# Side-chain swaps in a nanobody against a Rhodoblastus response regulator

The target was a response regulator transcription factor from uncultured Rhodoblastus sp., possibly just one domain of it.

Target sequence: MTIKKAKKEVTVNACQTTHVVTAHRATRHSLDMLLKLEGYTVKTYGSARSLLAAIDTTDTGCILTDVQLPGMNGLDLLAALNERGVYLPAIVMSGLPDAEIEMTARMRGAVHFFETPLDPEILLAAIRNTFKQTQS

Starting nanobody, numbered sequentially along the chain: EVQLVESGGGLVQTGGSLRLSCTASGSFTFTYAAGWYRQVPGTQYELVAGINGGGSTNYEDSVKGRFTISRDNAKNTLYLQMNSLKPEDTGMYYCAGDRPGSFDLSWGQGTQVTVSS

This is the structural model for those sequences.
Amino acid sequence: MTIKKAKKEVTVNACQTTHVVTAHRATRHSLDMLLKLEGYTVKTYGSARSLLAAIDTTDTGCILTDVQLPGMNGLDLLAALNERGVYLPAIVMSGLPDAEIEMTARMRGAVHFFETPLDPEILLAAIRNTFKQTQS
Amino acid sequence: EVQLVESGGGLVQTGGSLRLSCTASGSFTFTYAAGWYRQVPGTQYELVAGINGGGSTNYEDSVKGRFTISRDNAKNTLYLQMNSLKPEDTGMYYCAGDRPGSFDLSWGQGTQVTVSS
Repeated sequence: MTIKKAKKEVTVNACQTTHVVTAHRATRHSLDMLLKLEGYTVKTYGSARSLLAAIDTTDTGCILTDVQLPGMNGLDLLAALNERGVYLPAIVMSGLPDAEIEMTARMRGAVHFFETPLDPEILLAAIRNTFKQTQS
Repeated sequence: EVQLVESGGGLVQTGGSLRLSCTASGSFTFTYAAGWYRQVPGTQYELVAGINGGGSTNYEDSVKGRFTISRDNAKNTLYLQMNSLKPEDTGMYYCAGDRPGSFDLSWGQGTQVTVSS
């Protein structure tokens, strides 16, 4: 269930949606609750394929994904999104980072790349920064 | 040890009002994001109202305009003013708050709200 942020009476309604992809059910639950509490609209997915089945070019927000996912990994997800014309900024996390993984992620649209386990305050700051950069 | 303690629940008639309070003790503060969740019987918690570190509020659609979240940092207390209560608002209400260094929220024990017709 997605909990909507309270809307303000302004000329532009911005819906800040975080699309979260991780295979870890407990992590999905914790991020869903934390990010909703922070005021984001949150959609969670247990796999890259389930995100791809749900998302299209009309969707907004940012993508938060692990690299290590069963089946299609997070880097392949970013490539598939690009092929579909979905150019949402991405925050990529890896339990096994290296320079080639980071370089590939950034070439495919990652605006942040982090090693896990990640400090929640760093993740929240990255999400805020990502949404600032997409508003011109 | 951090404790969040809710109070102010109870039985109320449709159209009535309740004010929930959540007091934090120990090292916990309500300066980060905090909110009120209610539990749908047999399933998962639903965010009812939240307030982030910057003071922006958000509400579940069915309570918008009827419920108001606020906090008093001097008293280390989070509030939920619930007006125009409906039977559908019946449930166990939990206070929750963010804390540094954890993805998991801190939770209270819950307070029962029952709205009779």

All structures and binding outcomes here were predicted by computation rather than measured.

## Round 1: A33H+G35L+P100Q+D104A

The binder's Ala33 rested against target Leu37 and Glu38, and its Asp104 hydrogen-bonded to target Ser30. Gly35 and Pro100 only grazed the target.

When these swaps were applied, predicted binding weakened. No reliable pose emerged, so contacts could not show which swap was responsible.

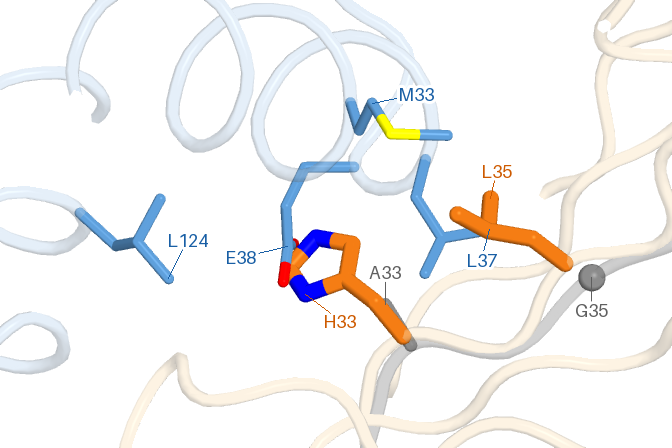
A33H and G35L overlaid on the parent pose, with old side chains gray, new ones orange, and target Met33, Leu37, Glu38 and Leu124 blue. Throughout, dashed lines are the polar contacts of just the one model drawn; the text goes by what most predictions agree on, which may be fewer bonds.

## Round 2: G50P+G101N+S102W+F103L

In the binder's CDR3, Phe103 lay against target Leu31, Leu118, Asp119, Pro120 and Leu123, while the Gly101 backbone hydrogen-bonded to target Glu121. Binder Gly50 and Ser102 made marginal contact.

Under this variant, the modelled interaction was disfavoured. The binder could not be placed with confidence, leaving the cause open.

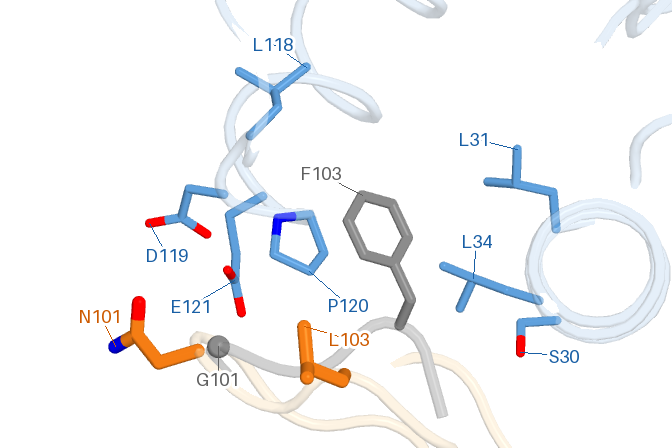
F103L and G101N overlaid on the parent pose, near target Leu31, Leu118, Pro120 and Glu121.

## Round 3: F103I

This swap replaced the binder's aromatic ring beside target Leu31 and Pro120 with a smaller, branched side chain.

The variant roughly matched the parent sequence in predicted binding and was not kept. Ile103 held both contacts and traded the others for target Ser30 and Leu34, suggesting that this largely hydrophobic patch did not require a ring.

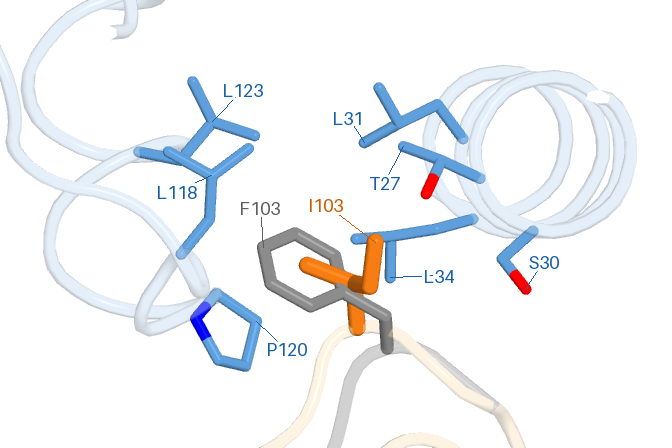
F103I among target Ser30, Leu31, Leu34, Leu118 and Pro120.

## Round 4: D98R

Asp98 in the binder's CDR3 touched target Leu34 and sat near another negative charge, target Glu38.

With D98R applied, predicted binding strengthened greatly, and the variant became the parent sequence. Arg98 still touched Leu34 and formed salt bridges with target Glu38 and Glu121. Turning repulsion into attraction to two helical glutamates probably outweighed binder Leu105 losing its contact with Leu34.

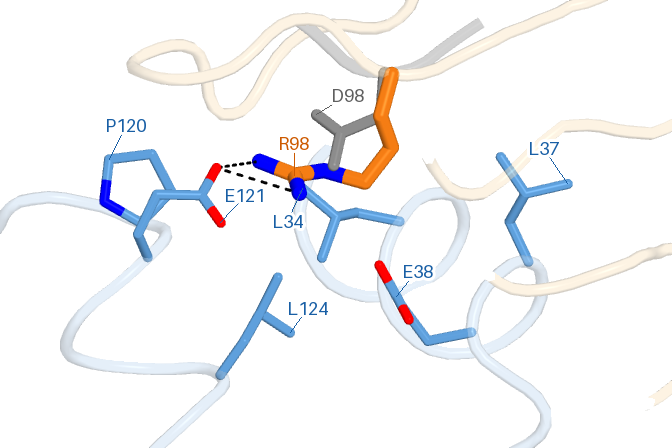
D98R with target Leu34, Glu38, Glu121 and Leu124.

## Round 5: F103I

The same swap as in round 3 now came alongside Arg98, with binder Phe103 contacting target Leu31, Leu118, Pro120 and Leu123.

The computed interaction was essentially unaffected, and the parent sequence stayed. Ile103 met target Thr27, Ser30, Leu31 and Pro120, and binder Leu105 regained target Leu34, apparently an even exchange.

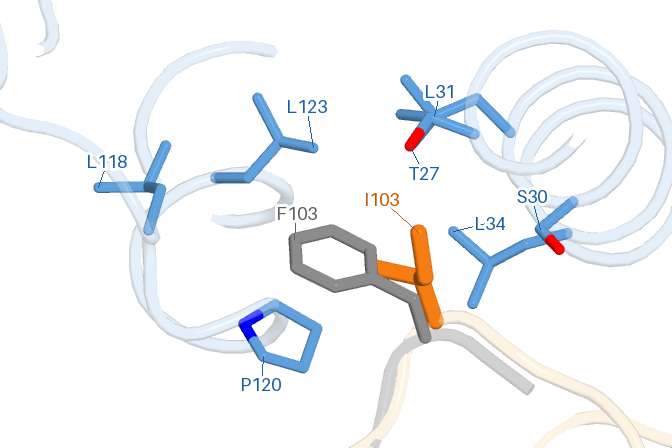
F103I beside target Thr27, Ser30, Leu31 and Pro120.

## Round 6: A33G+T57G+R98S+G101T

Binder Ala33 sat against target Leu37 and Glu38, and Arg98 bridged the two glutamates. Thr57 had no lasting contact, and Gly101 skimmed the target around Pro120.

This binder was predicted to fall far short of the parent sequence. Ser98 made neither salt bridge and Gly33 hardly reached the target. Those losses probably dominated, despite a new hydrogen bond from binder Asn58 to the backbone of target Leu37.

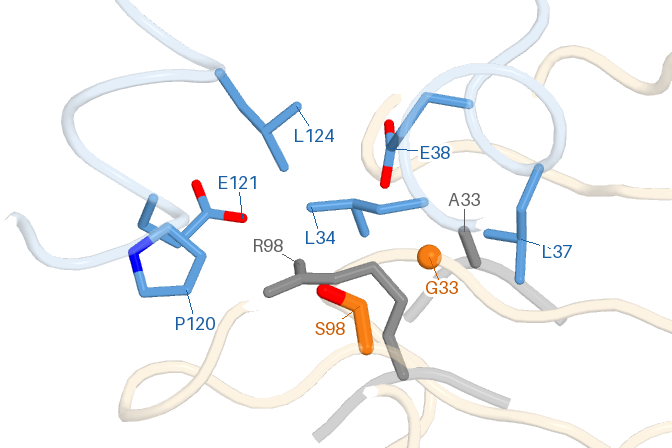
R98S and A33G with target Leu34, Leu37, Glu38 and Glu121.

## Round 7: A33L

This swap enlarged the CDR1 alanine that faced target Leu37 and Glu38.

When it was applied, modelled binding weakened sharply. Leu33 touched the same pair, but binder Arg98 lost its bridge to Glu38 and binder Tyr37 lost contact with Leu37. The extra bulk likely crowded its neighbours out of position.

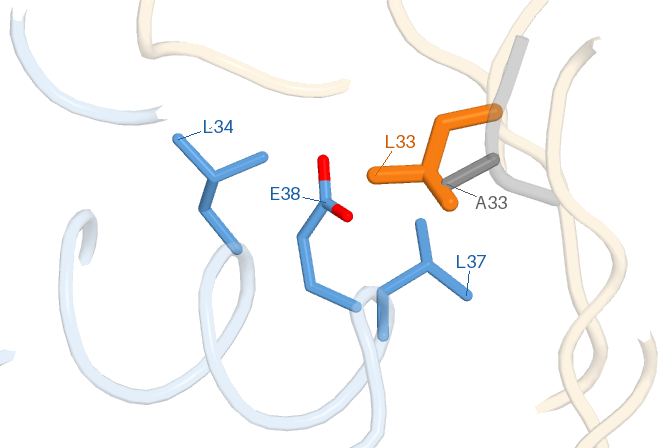
A33L facing target Leu34, Leu37 and Glu38.

## Round 8: Y32R+T57I+G101N+F103I

Binder Tyr32 and Thr57 had no persistent contacts, Gly101 brushed the target around Pro120, and Phe103 occupied the hydrophobic patch.

Under this variant, the predicted interaction was favoured, and all four swaps entered the parent sequence. Ile103 settled against target Ser30, Leu31, Leu34 and Pro120, and binder Leu105 regained Leu34. Arg32, Ile57 and Asn101 lightly touched target Glu121, Val10 and Pro120, respectively. Since F103I alone had been neutral, the gain presumably involved the other swaps. Extra positive charge near Glu121 may have helped, but that was never isolated.

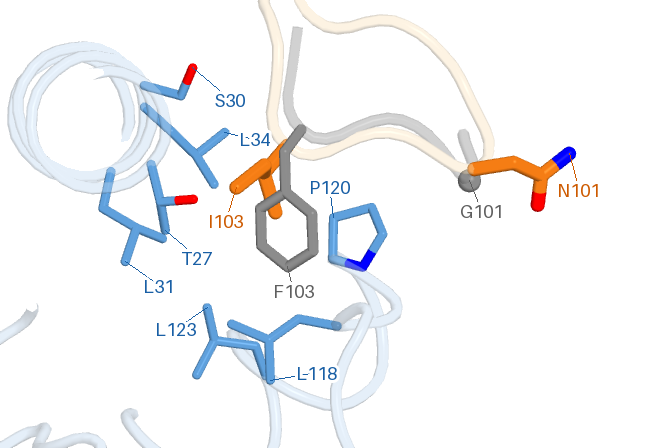
F103I and G101N with target Ser30, Leu31, Leu34 and Pro120.

## Round 9: R98D

Binder Arg98, which now contacted target Leu34 and Leu124 and bridged both glutamates, went back to aspartate.

The variant underperformed the parent sequence by a wide predicted margin and had no dependable pose. This mirrored round 4 and fitted repulsion between Asp98 and the target's acidic pair.

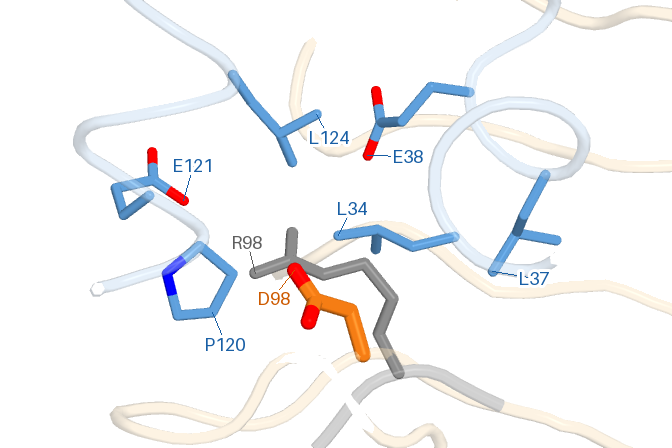
R98D near target Leu34, Glu38, Glu121 and Leu124.

## Round 10: T29S

Thr29 in the binder's CDR1 made no stable contact with the target.

With T29S applied, expected binding stayed about the same, and the swap was not kept. Ser29 also stayed clear of the target, so the missing methyl group probably mattered little.

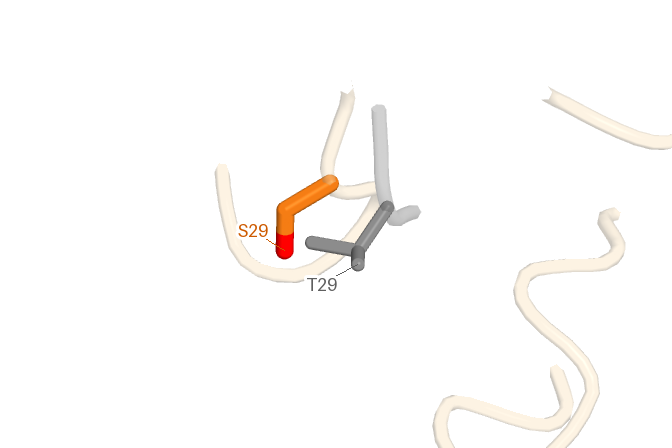
T29S, with no target residue near enough to draw.

## Round 11: N52G+G54K+Y59F+S102D

Binder Asn52, Gly54 and Ser102 grazed target Glu38, Lys8 and Pro120, respectively, while Tyr59 had no regular partner on the target.

Under these swaps, the computed interaction was strongly disfavoured, and no trustworthy pose emerged. Lys54 near target Lys8, or Asp102 near the acids flanking Pro120, might have caused repulsion, but no contacts confirmed either guess.

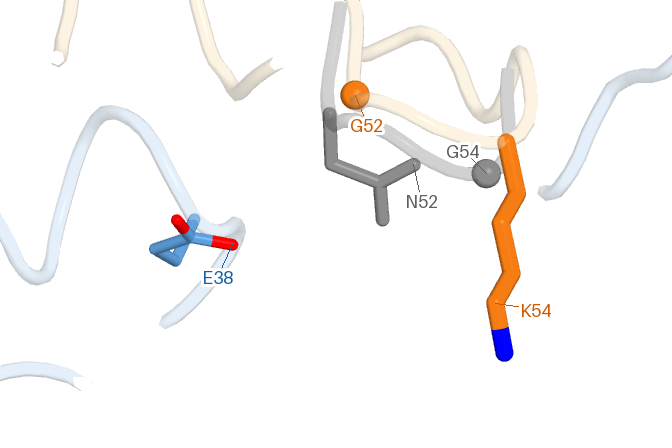
N52G and G54K overlaid on the parent pose, with target Glu38.

## Round 12: G50N

Gly50 in the binder's CDR2 only just reached target Leu37.

The binder with G50N roughly matched the parent sequence in the prediction and was not carried forward. Asn50 leaned on Leu37 and hydrogen-bonded to its backbone, while binder Arg32 bridged to target Glu121 and binder Tyr45 met target Met33. However, binder Tyr37 lost Leu37, which may have offset the gains.

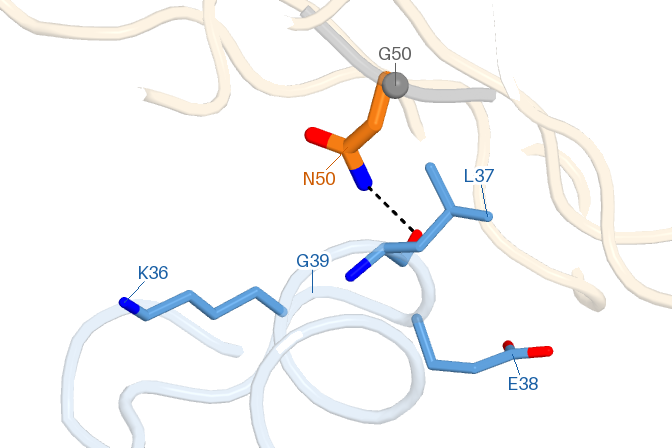
G50N beside target Lys36, Leu37, Glu38 and Gly39.

## Round 13: G50M+R98N+I103M+D104Q

Besides Gly50 near target Leu37, this round changed three CDR3 contacts: the Arg98 salt bridges, the Ile103 packing and the Asp104 hydrogen bond to target Ser30.

When the swaps were applied, predicted binding fell steeply, with no reliable placement of the binder. Losing the charge at 98 was a plausible cause, though inseparable from the rest.

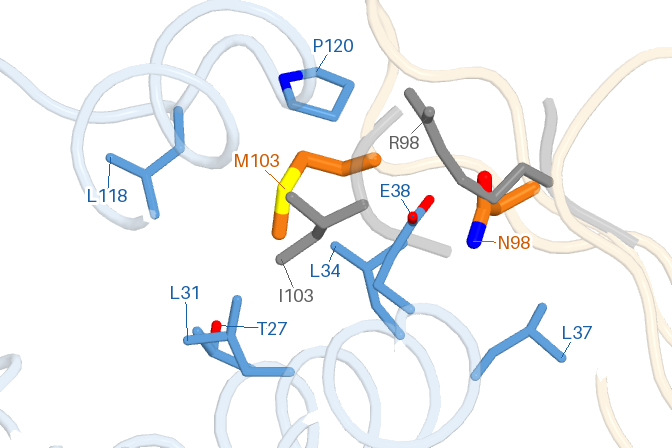
I103M and R98N overlaid on the parent pose, near target Leu31, Leu34, Glu38 and Pro120.

## Round 14: S56R+I57W+R98Y+I103L

Binder Ser56 and Ile57 skimmed the target loop around Val10, Arg98 paired with the glutamates, and Ile103 covered the hydrophobic patch.

The modelled interaction was heavily disfavoured. The pose shifted: Tyr98 hydrogen-bonded to target Ser30 and the Leu34 backbone, and binder Tyr37 moved its hydrogen bond from the backbone of target Met33 to that of His29. The new bonds apparently could not replace the salt bridges and the earlier packing around target Leu37.

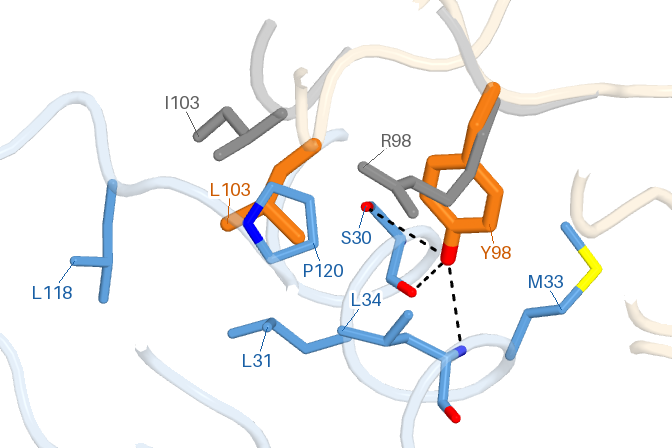
R98Y and I103L, with the parent binder overlaid on the variant's pose, near target Ser30, Leu31, Met33 and Leu34.

## Round 15: S102Y

Ser102 in the binder's CDR3 made glancing contact with target Pro120.

The binder with S102Y was predicted to underperform the parent sequence. Tyr102 made the same faint contact, so the interface offered no clear explanation.

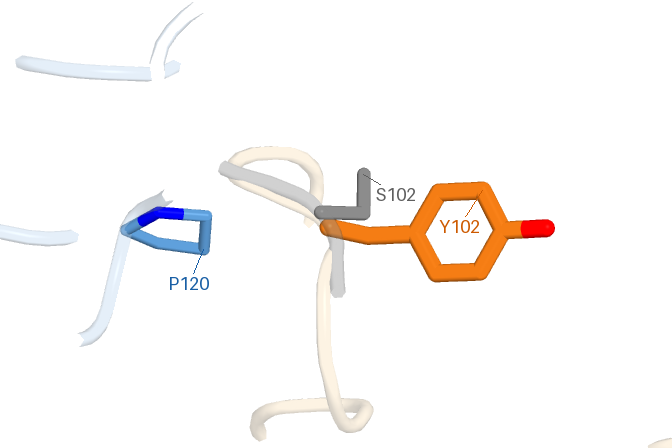
S102Y next to target Pro120.

## Round 16: G50S+S56T+N101L+D104G

Binder Gly50, Ser56 and Asn101 touched the target only lightly, whereas Asp104 hydrogen-bonded to target Ser30.

With these swaps applied, computed binding weakened greatly. Ser50 rested on target Leu37, which binder Tyr37 no longer contacted, and Gly104 lost the Ser30 bond. That loss and a more flexible CDR3 could have contributed, although D104G was never tested alone.

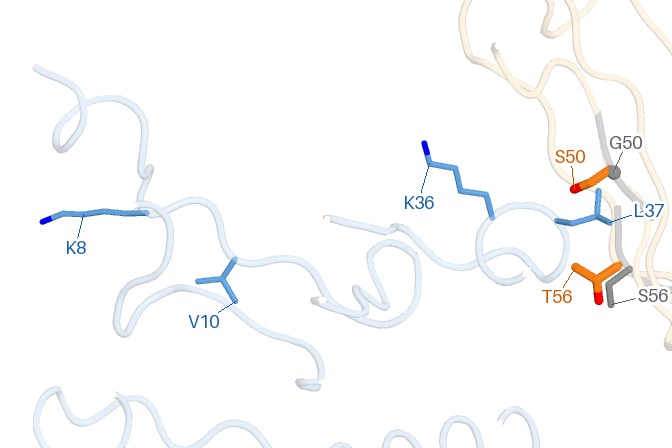
S56T and G50S with target Lys8, Val10, Lys36 and Leu37.

## Round 17: A34I+G50T+G55Y+R98K

Binder Ala34 and Gly50 brushed target Leu37, Gly55 brushed target Lys8, and Arg98 held both glutamates.

Under this variant, the predicted interaction was strongly disfavoured. Thr50 gained a hydrogen bond to the Leu37 backbone, but Lys98 bridged only target Glu121. Lysine's single amine may not have spanned the pair as arginine's broad guanidinium did, though the other swaps could have shared the blame.

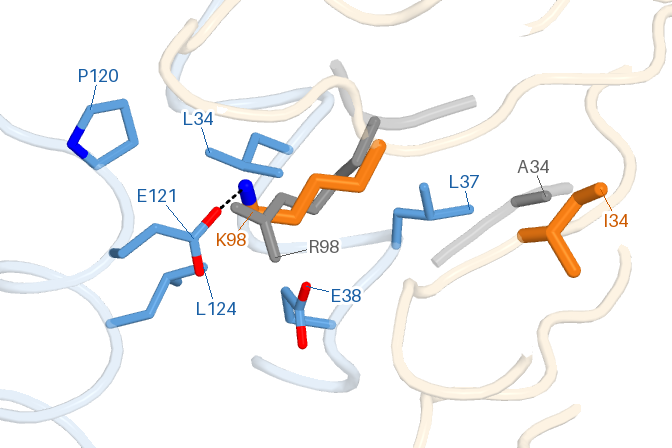
R98K and A34I with target Leu34, Leu37, Glu38 and Glu121.

## The best design and what this target wants

The best design came from round 8. It carried Y32R+T57I+D98R+G101N+F103I and was predicted to bind far better than the start, with a confidently modelled interface.

Final sequence: EVQLVESGGGLVQTGGSLRLSCTASGSFTFTRAAGWYRQVPGTQYELVAGINGGGSINYEDSVKGRFTISRDNAKNTLYLQMNSLKPEDTGMYYCAGRRPNSIDLSWGQGTQVTVSS

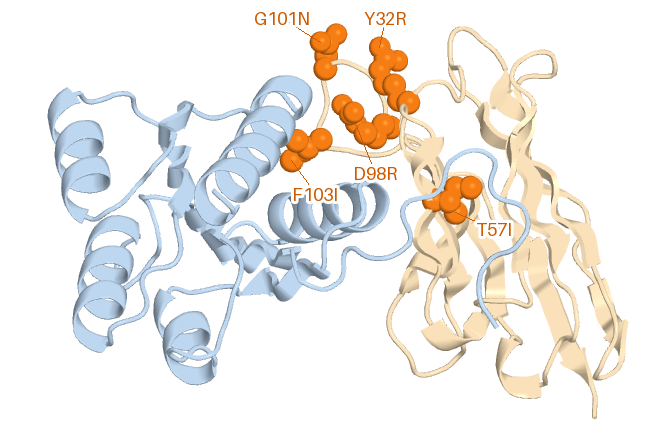
The final complex, with the target pale blue, the binder pale orange and side chains that differ from the start as orange spheres.

Above all, the predictions favoured arginine at binder position 98, bridging target Glu38 and Glu121. Around it, they favoured hydrophobic cover for the target helix bearing Met33, Leu34 and Leu37, supplied by binder Ala33, Tyr37, Leu47, Leu105 and Trp107. Position 103 accepted either phenylalanine or isoleucine against target Leu31 and Pro120. Hydrogen bonds from binder Tyr37 to the target Met33 backbone and from binder Asp104 to target Ser30 completed the interface.

The clearest things to avoid were aspartate at 98, leucine in place of the small Ala33, and tyrosine at 102. Other replacements of Arg98 or Asp104 also appeared only in designs predicted to bind worse, though always alongside further swaps. Extra contacts, such as those from Asn50, did not by themselves improve predicted binding.